The target is an acyl-CoA thioester hydrolase from Pseudomonadota.

Target sequence: MSGPVANFFSWPVRVYWEDTDAGGIVYYANYLKFMERARSEWLRALGIEQGPLQRDHGLMFVVVDAASHFQRPARYGDLLHVSCEIEKWTKVSLTFRQEITRTTEASDRELLVTGTVRVACLDATKFRPRALPDSLVQQMTVSGES

Starting antibody Fv, numbered sequentially along each chain: VH: EVKLHQSGAELVNPGASVKISCKAPGYSSTSYKTEWVKQRPGHGLEWIGEIDAVTGKTNYNEKFKDKATFTADTSSNTAYMQLSSLTSDDSAVYYCAKRNAPYWGQGTTVTVSS VL: DIELTQSPSSMYASLGERVTITCKASQDVGYNLNWFQQKPGKSPKTLIYHALKLADGVPSRFSGSGSGQDYSLIISSLEFEDMGIYYCLQTSDTPYTFGGGTKLELK

This is the structural model for those sequences.
């Protein structure tokens, strides 16, 4: 992955047999797992580790809404690219827009799945919404240098 | 630099319809919703609504619900807004824009003749 | 509808001066506040989105601050090219709404 995300973040995912049904088509629920990996790696790329976040700040992220639109199936052996972009941002939640694409043999990008995922920031002990600390907000608003 | 390209100016009669196009460069813009905005002197800027080209989902400002209709063609990376039953109040500059990106169209001036 | 009140409605400033433009929302919009610039006869140019994030290709002298209901656009050192009208836009709740604008003129 390149440095600061100038346009969007993308994470590669290889489809294995374990991700598919008997016909080699990715089981639809597994796209949500691929999307979760991309969100986790987006945070890691920004220097945010979720384990330390919970231990040291008592803060955790929990999915509260997810919606997907399935255009085309992914198949065994596909190399997927899962994007991660913030669509809406409240003091206690983030709504991500995510796309799953495959690069075709013609080097075109083919859209397979889109998702909208809302993630709440919670107090890890009380399981109640809480605001993101200012320092974390600053880490998440990295600007590209022009 | 990177800009959305809108169809050209329209001079139309009252009661007619006009369809404004908004073409995005490349496929990366298919992931963003297209926002539509009206601007005229003395009335500021007004959000008309938006369309998600991938899902076809639309949201309209209630004020424009019976005036504007959004469509999109993902194969050409083009969004459309049709304005119907035009009156002099519809004379304005109309913009398309992408959310979370610095891309606005150049604007389309619609003039409804008297 | 969420009302956005910009201040000032117009101002004069000198080259090199620090400029601050404010936007107050009638209710909490979180980080869903955007800033854009429009020069006479030109289309708008987005400067800041998510209240704090500098749009790609925008000079680093621009910055945003705030959350909730009170937001600022800051130009750290005014350049001649920065003259124009600045608007805020909330994208928290539909209908999305714009501020009334702030006209920035050279002193």

All structures and binding effects here come from computation rather than measurement, and may be mistaken.

## Variant 1: H:Y27E and L:Y31Q

Making H:Y27E in the heavy chain and L:Y31Q in the light chain is expected to reduce affinity sharply. In the starting design, H:Y27 rests against the target's R109 (target residues carry no prefix). L:Y31 lies against W89 and V137, and its backbone hydrogen-bonds to that of W89. The variant cannot be placed reliably on the target. Losing aromatic surface is a plausible cause, though either replacement could be responsible.

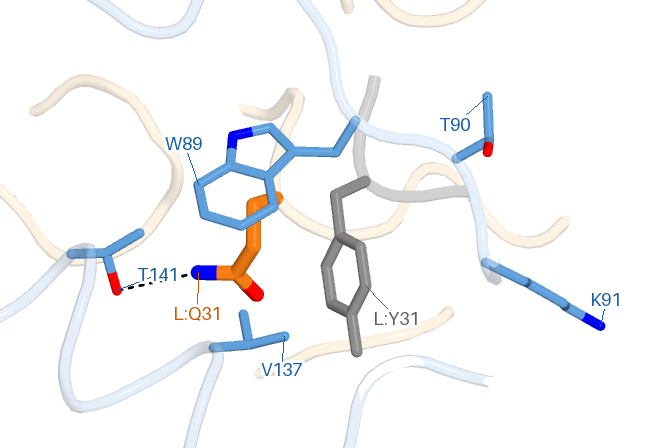
L:Y31Q beside W89 and V137, with the old side chain in gray, the new one in orange and target residues in blue. Dashes in these pictures mark polar contacts in a single prediction; some don't hold up in repeat predictions, and the text doesn't count them.

## Variant 2: L:Y31K and L:L52Y

Back on the starting design, L:Y31K with L:L52Y is predicted to be severely damaging. Lysine puts a flexible, charged chain where a ring meets W89 and V137, while tyrosine adds bulk where L:L52, in CDR-L2, leans on the helix residue T141. Both could upset the fit, but there is no dependable bound structure to confirm it.

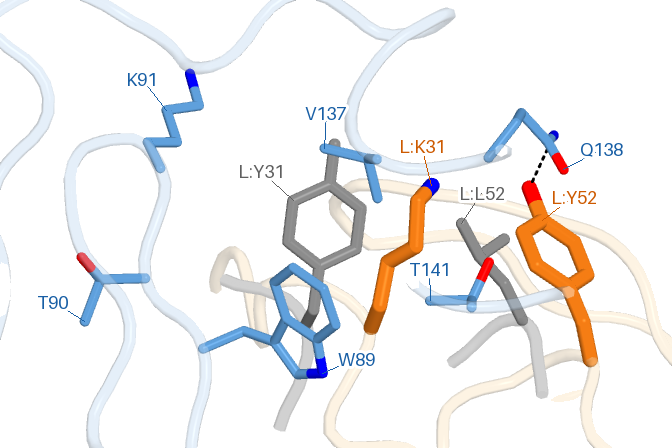
L:Y31K and L:L52Y with the target's W89, V137, Q138 and T141.

## Variant 3: H:V54I and L:D28K

The pair H:V54I and L:D28K is expected to reduce affinity greatly, so the starting design stands. H:V54, in CDR-H2, nestles among Q71, L111 and T114, whereas L:D28 only grazes K91. The new contacts are uncertain. Isoleucine may crowd the valine's site, and lysine may be repelled by K91.

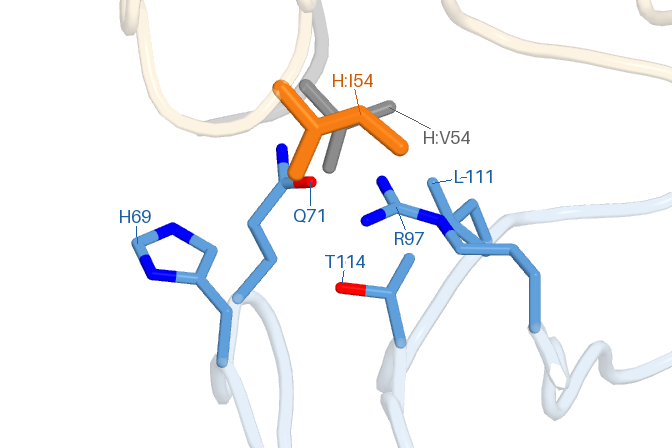
H:V54I among the target's Q71, L111 and T114.

## Variant 4: H:K33R and L:G30D

Combining H:K33R with L:G30D is expected to enhance affinity, and this becomes the best design so far. L:G30 hardly reaches W89 and T90, but aspartate sits against T90 and K91 and forms a salt bridge with the lysine. H:R33 keeps the salt bridge to E87, although it comes close to the like charge of R97.

Nearby, L:Y31 trades its backbone hydrogen bond with W89 for a hydrogen bond to D134, and L:L52 moves from T141 to Q138. The new charge pair is an attractive explanation, but the arginine may contribute too.

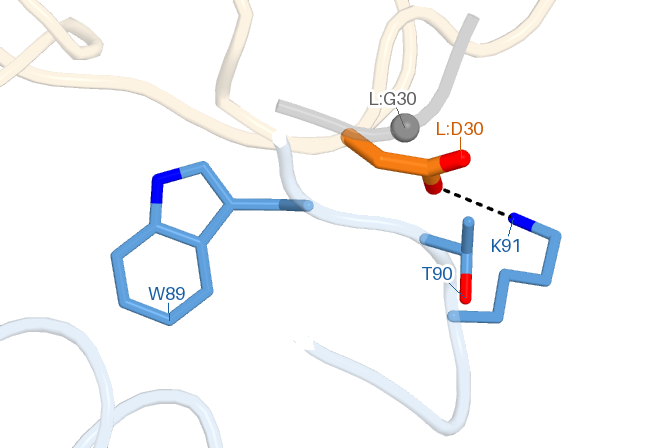
L:G30D next to the target's W89, T90 and K91.

## Variant 5: H:T55D, H:N100D, L:N32D and L:L52F

Adding H:T55D, H:N100D, L:N32D and L:L52F to variant 4 is predicted to be highly damaging. Beforehand, H:T55 contacts H69, L:L52 contacts Q138, and H:N100 and L:N32 hydrogen-bond to E85 and the W89 backbone, respectively. No convincing complex emerges afterward. Aspartate lacks asparagine's hydrogen-bond donor, and at H:100 it would face an acidic residue, which may account for part of the loss.

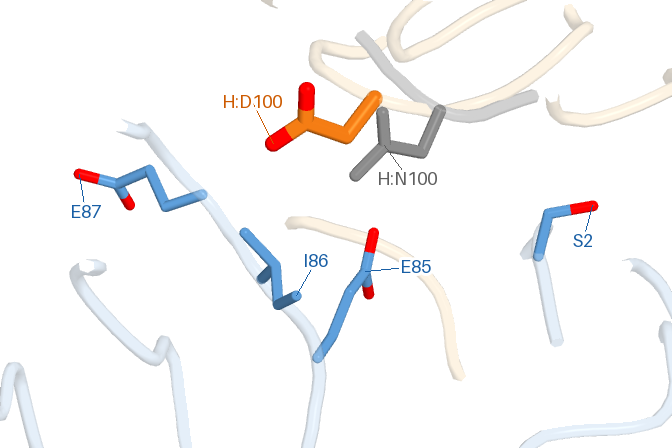
H:N100D near E85, I86 and E87, with the variant laid onto the earlier design's pose.

## Variant 6: H:Y27E and H:D52G

Together, H:Y27E and H:D52G are expected to reduce affinity steeply. In variant 4, H:Y27 hydrogen-bonds to E99 and lies against T101 and R109, while H:D52 forms a salt bridge with R97. How this variant would sit is unresolved, but glutamate would bring negative charge toward E99, and glycine has no side chain to pair with R97.

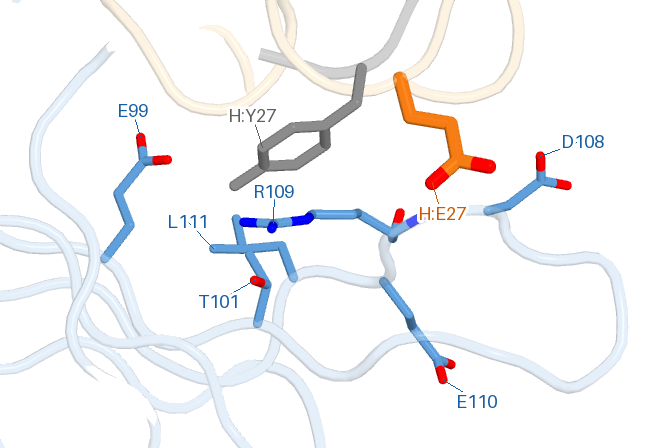
H:Y27E near E99, T101 and R109, with the variant superposed on the earlier design's pose.

## Variant 7: H:S29F, H:V54Y, H:N100S and L:S92A

The set H:S29F, H:V54Y, H:N100S and L:S92A is predicted to be very damaging. With no trustworthy placement, only the old contacts offer clues. H:V54 is surrounded by H69, Q71, L111 and T114, where tyrosine may not fit, and serine may be too short to keep the bond from H:N100 to E85. H:S29 has no stable contact to lose, and L:S92 bonds to K88 through its backbone, which alanine could in principle also do.

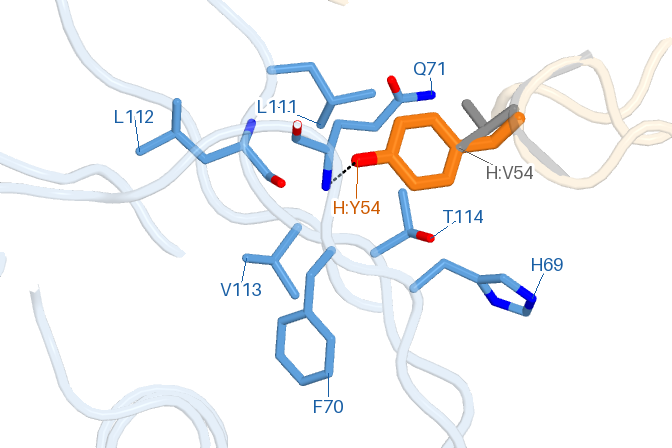
H:V54Y with the target's H69, Q71, L111 and T114.

## Variant 8: H:R33I and L:H50N

Introducing H:R33I and L:H50N is expected to reduce affinity by a wide margin. Isoleucine touches R97 without the arginine's repulsion but gives up the E87 salt bridge. Asparagine settles against W89, losing the histidine's contact with I86 and its hydrogen bond to that backbone. H:N100 also releases E85, and H:V54 leaves L111. Although H:R99 picks up E87, the hold on this strand seems to suffer overall.

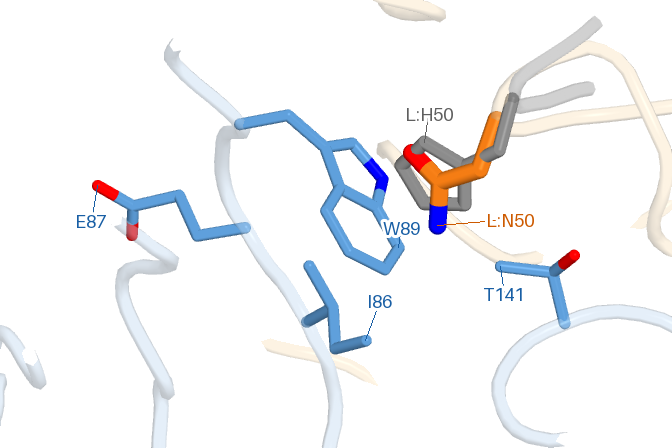
L:H50N beside the target's I86, E87 and W89.

## Variant 9: L:Y31R and L:L54M

L:Y31R together with L:L54M is predicted to be damaging. Arginine still reaches V137, but the tyrosine's contact with W89 and hydrogen bond to D134 are gone, and L:L52 slips off Q138. L:L54M merely swaps a glancing contact with S143 for one with N7. The likelier cost therefore lies at L:31, where a ring seems a better partner for tryptophan.

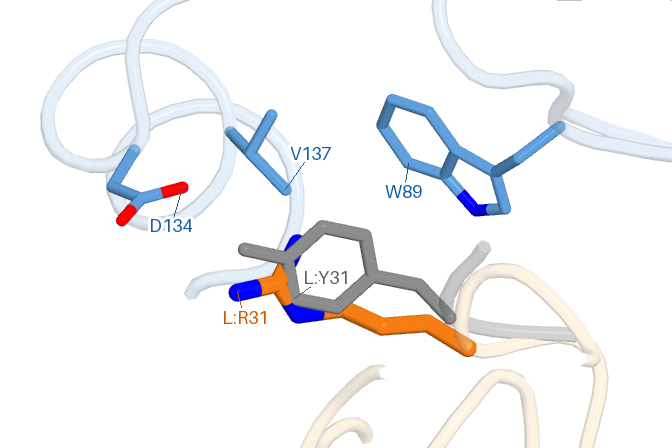
L:Y31R with the target's W89, D134 and V137.

## Variant 10: H:S29G and L:K53R

The replacements H:S29G and L:K53R are predicted to be tolerated, with essentially no change, and variant 4 remains the best design so far. Glycine brushes F8 and E99, where serine has no lasting partner. Arginine preserves the lysine's charge and its contact with T141 but loses S143, and H:V54 parts from L111. These differences either matter little or cancel.

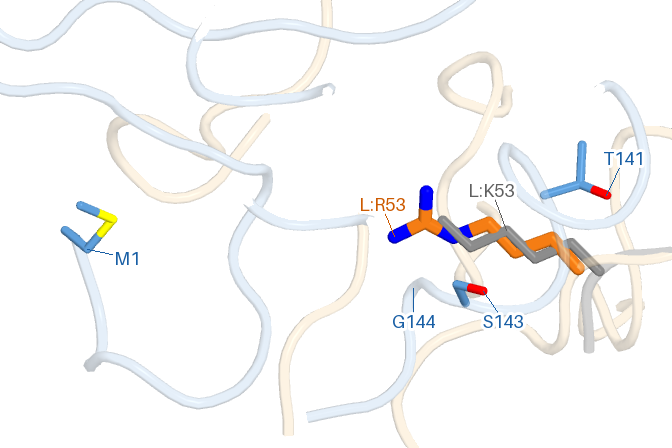
L:K53R near the target's T141 and S143.

## Variant 11: H:S31G and H:V54A

Trimming two side chains, with H:S31G and H:V54A, is expected to enhance affinity, and both replacements are carried forward. Glycine loses the hydrogen bond between the H:S31 backbone and R97. Alanine gives up the valine's packing against H69, Q71, L111 and T114, but its backbone now hydrogen-bonds to Q71, and H:Y32 takes over at L111. Smaller residues may let the two loops settle more comfortably, which would fit the poor showing of the variants with isoleucine or tyrosine at H:54.

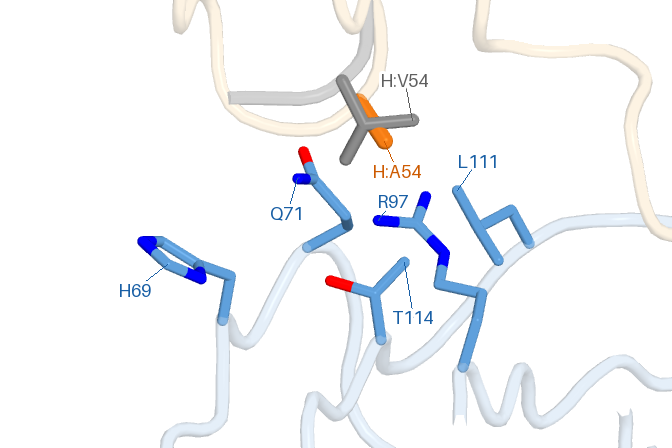
H:V54A among the target's H69, Q71, L111 and T114.

## Variant 12: H:N100S and L:N32S

Relative to variant 11, H:N100S with L:N32S is predicted to be strongly damaging. Both asparagines hydrogen-bond to the target's backbone, H:N100 at I86 and L:N32 at W89. The serines make neither bond, probably for lack of reach: H:S100 meets F8, and L:S32 only skims K88.

The disturbance spreads through CDR-L1, where L:D28 and L:D30 lose salt bridges to K91 and L:Y31 loses its bond to D134. New contacts from L:Y31 to T90 and K91, and from L:Y49 to N7, apparently cannot compensate.

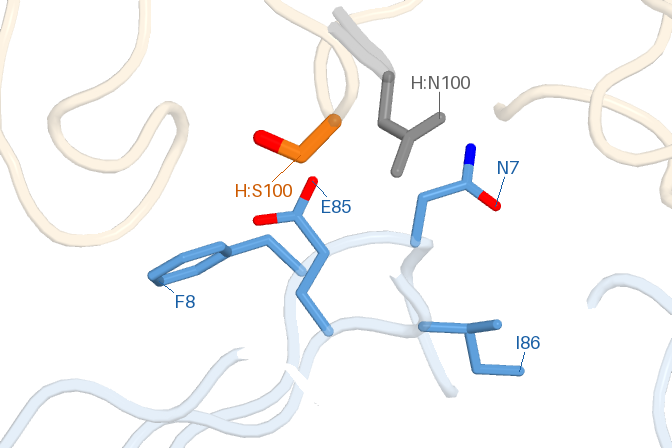
H:N100S with the target's F8, E85 and I86.

## Variant 13: H:D52E and L:D30E

Lengthening two acids, through H:D52E and L:D30E, is expected to reduce affinity. H:E52 retains the salt bridge to R97 and adds packing against it. L:E30 lies along T90 and K91, but hydrogen-bonds to the K91 backbone in place of the aspartate's salt bridge. That suggests length matters as well as charge at L:30, though a cost at H:52 cannot be excluded.

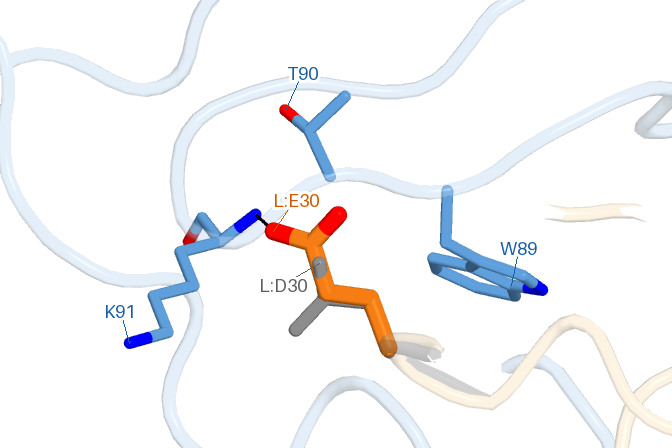
L:D30E beside the target's T90 and K91.

## Variant 14: H:G26V, H:S28T, L:D28A and L:S92D

The combination of H:G26V, H:S28T, L:D28A and L:S92D is predicted to be advantageous, and succeeds variant 11 as the best design so far. Two CDR-H1 positions that lacked consistent partners now engage the target's N-terminal loop: H:V26 meets P4 and V5, and H:T28 meets A6. Their methyl groups suit this nonpolar stretch. H:Y27 also gains F8, the H:A54 backbone bonds to H69, and H:R99 lies against E87.

L:A28 forfeits a salt bridge to K91, while L:D92 keeps the serine's backbone bond to K88 and may complement its charge. The wider heavy-chain footprint plausibly helps, but no replacement is tested alone.

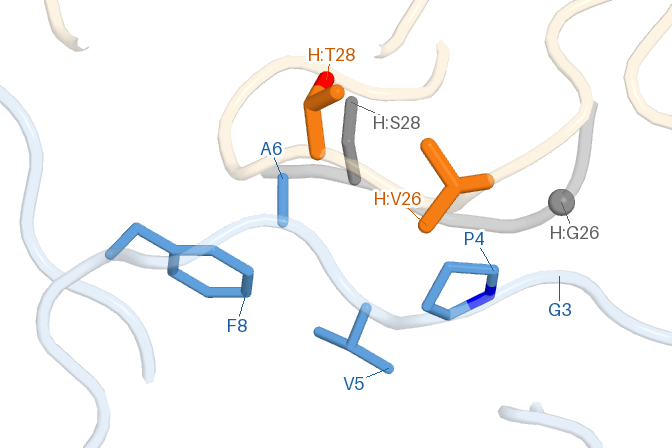
H:S28T and H:G26V with the target's P4, V5, A6 and F8.

## Variant 15: L:K53Y and L:D56H

Placing L:K53Y and L:D56H in variant 14 is expected to reduce affinity drastically. Tyrosine keeps the lysine's contact with T141, touches P4 and A6, and hydrogen-bonds to the backbone of P4, V5 and A6. Histidine exchanges a faint contact with N7 for one with P4. However, the antibody shifts: L:Y49 gains N7, while H:V26, H:Y27 and H:T28 lose P4, F8 and A6, respectively. The tyrosine seems to compete with CDR-H1 for the same loop.

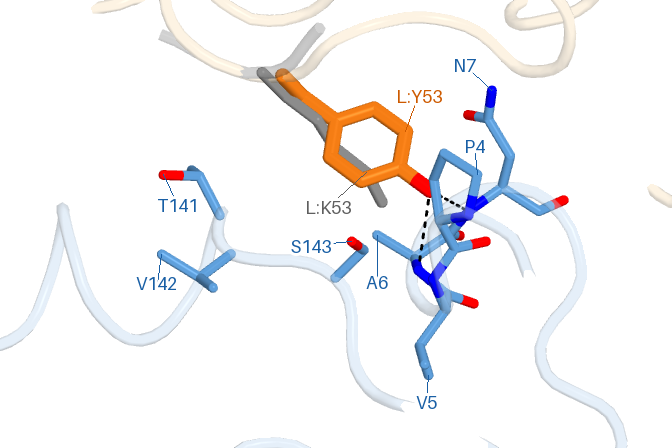
L:K53Y with the target's P4, V5, A6 and T141.

## Variant 16: H:R33N and L:D30S

Removing two charges, by H:R33N and L:D30S, is predicted to be damaging. Asparagine loses the salt bridge to E87 and finds no regular partner, while serine touches W89 and T90 but no longer pairs with K91. H:Y32 gains a hydrogen bond to E85 and the H:G31 backbone one to R97, yet H:V26, H:T28 and H:S29 let go of P4, A6 and F8. The missing salt bridges and looser packing probably outweigh those gains.

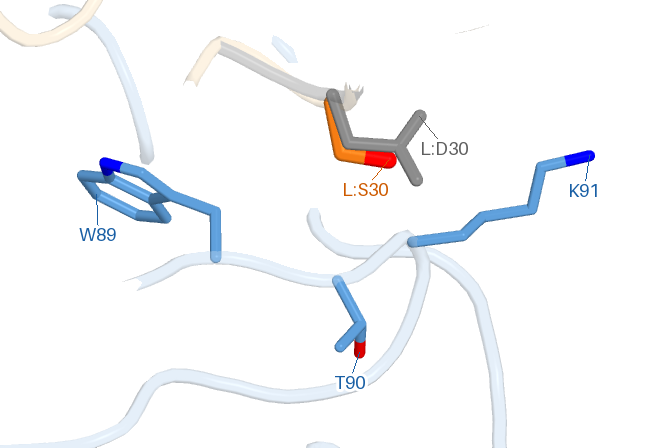
L:D30S next to the target's W89, T90 and K91.

## The resulting design

Variant 14 is the best overall, with predicted binding far better than the starting design's. It carries H:G26V, H:S28T, H:S31G, H:K33R, H:V54A, L:D28A, L:G30D and L:S92D.

Final sequence: VH: EVKLHQSGAELVNPGASVKISCKAPVYTSTGYRTEWVKQRPGHGLEWIGEIDAATGKTNYNEKFKDKATFTADTSSNTAYMQLSSLTSDDSAVYYCAKRNAPYWGQGTTVTVSS VL: DIELTQSPSSMYASLGERVTITCKASQAVDYNLNWFQQKPGKSPKTLIYHALKLADGVPSRFSGSGSGQDYSLIISSLEFEDMGIYYCLQTDDTPYTFGGGTKLELK

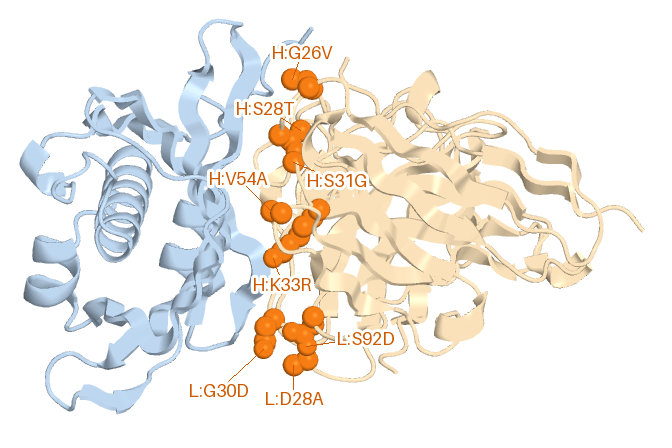
The whole final complex, with the target in pale blue, the binder in pale orange and side chains that differ from the start as orange spheres.

## What this target wants

Every variant changes several residues, so preferences at single positions are inferences. The predictions favor a binder that follows the target from I86 to K91, with asparagines at H:100 and L:32 and histidine at L:50 bonding to its backbone, and tyrosine at L:31 against W89 and V137. Around this core they favor matched charges: basic residues at H:33 and H:99 for E87, and aspartates at H:52 for R97 and at L:30 for K91.

Toward the edge, they favor a small residue at H:54, tyrosine at H:27, and compact branched side chains at H:26 and H:28 against P4, V5 and A6. They argue against bulk at H:54, losing the ring at H:27 or L:31, shortening or acidifying the two asparagines, removing the paired charges, and a tyrosine at L:53 that intrudes on the loop held by the heavy chain.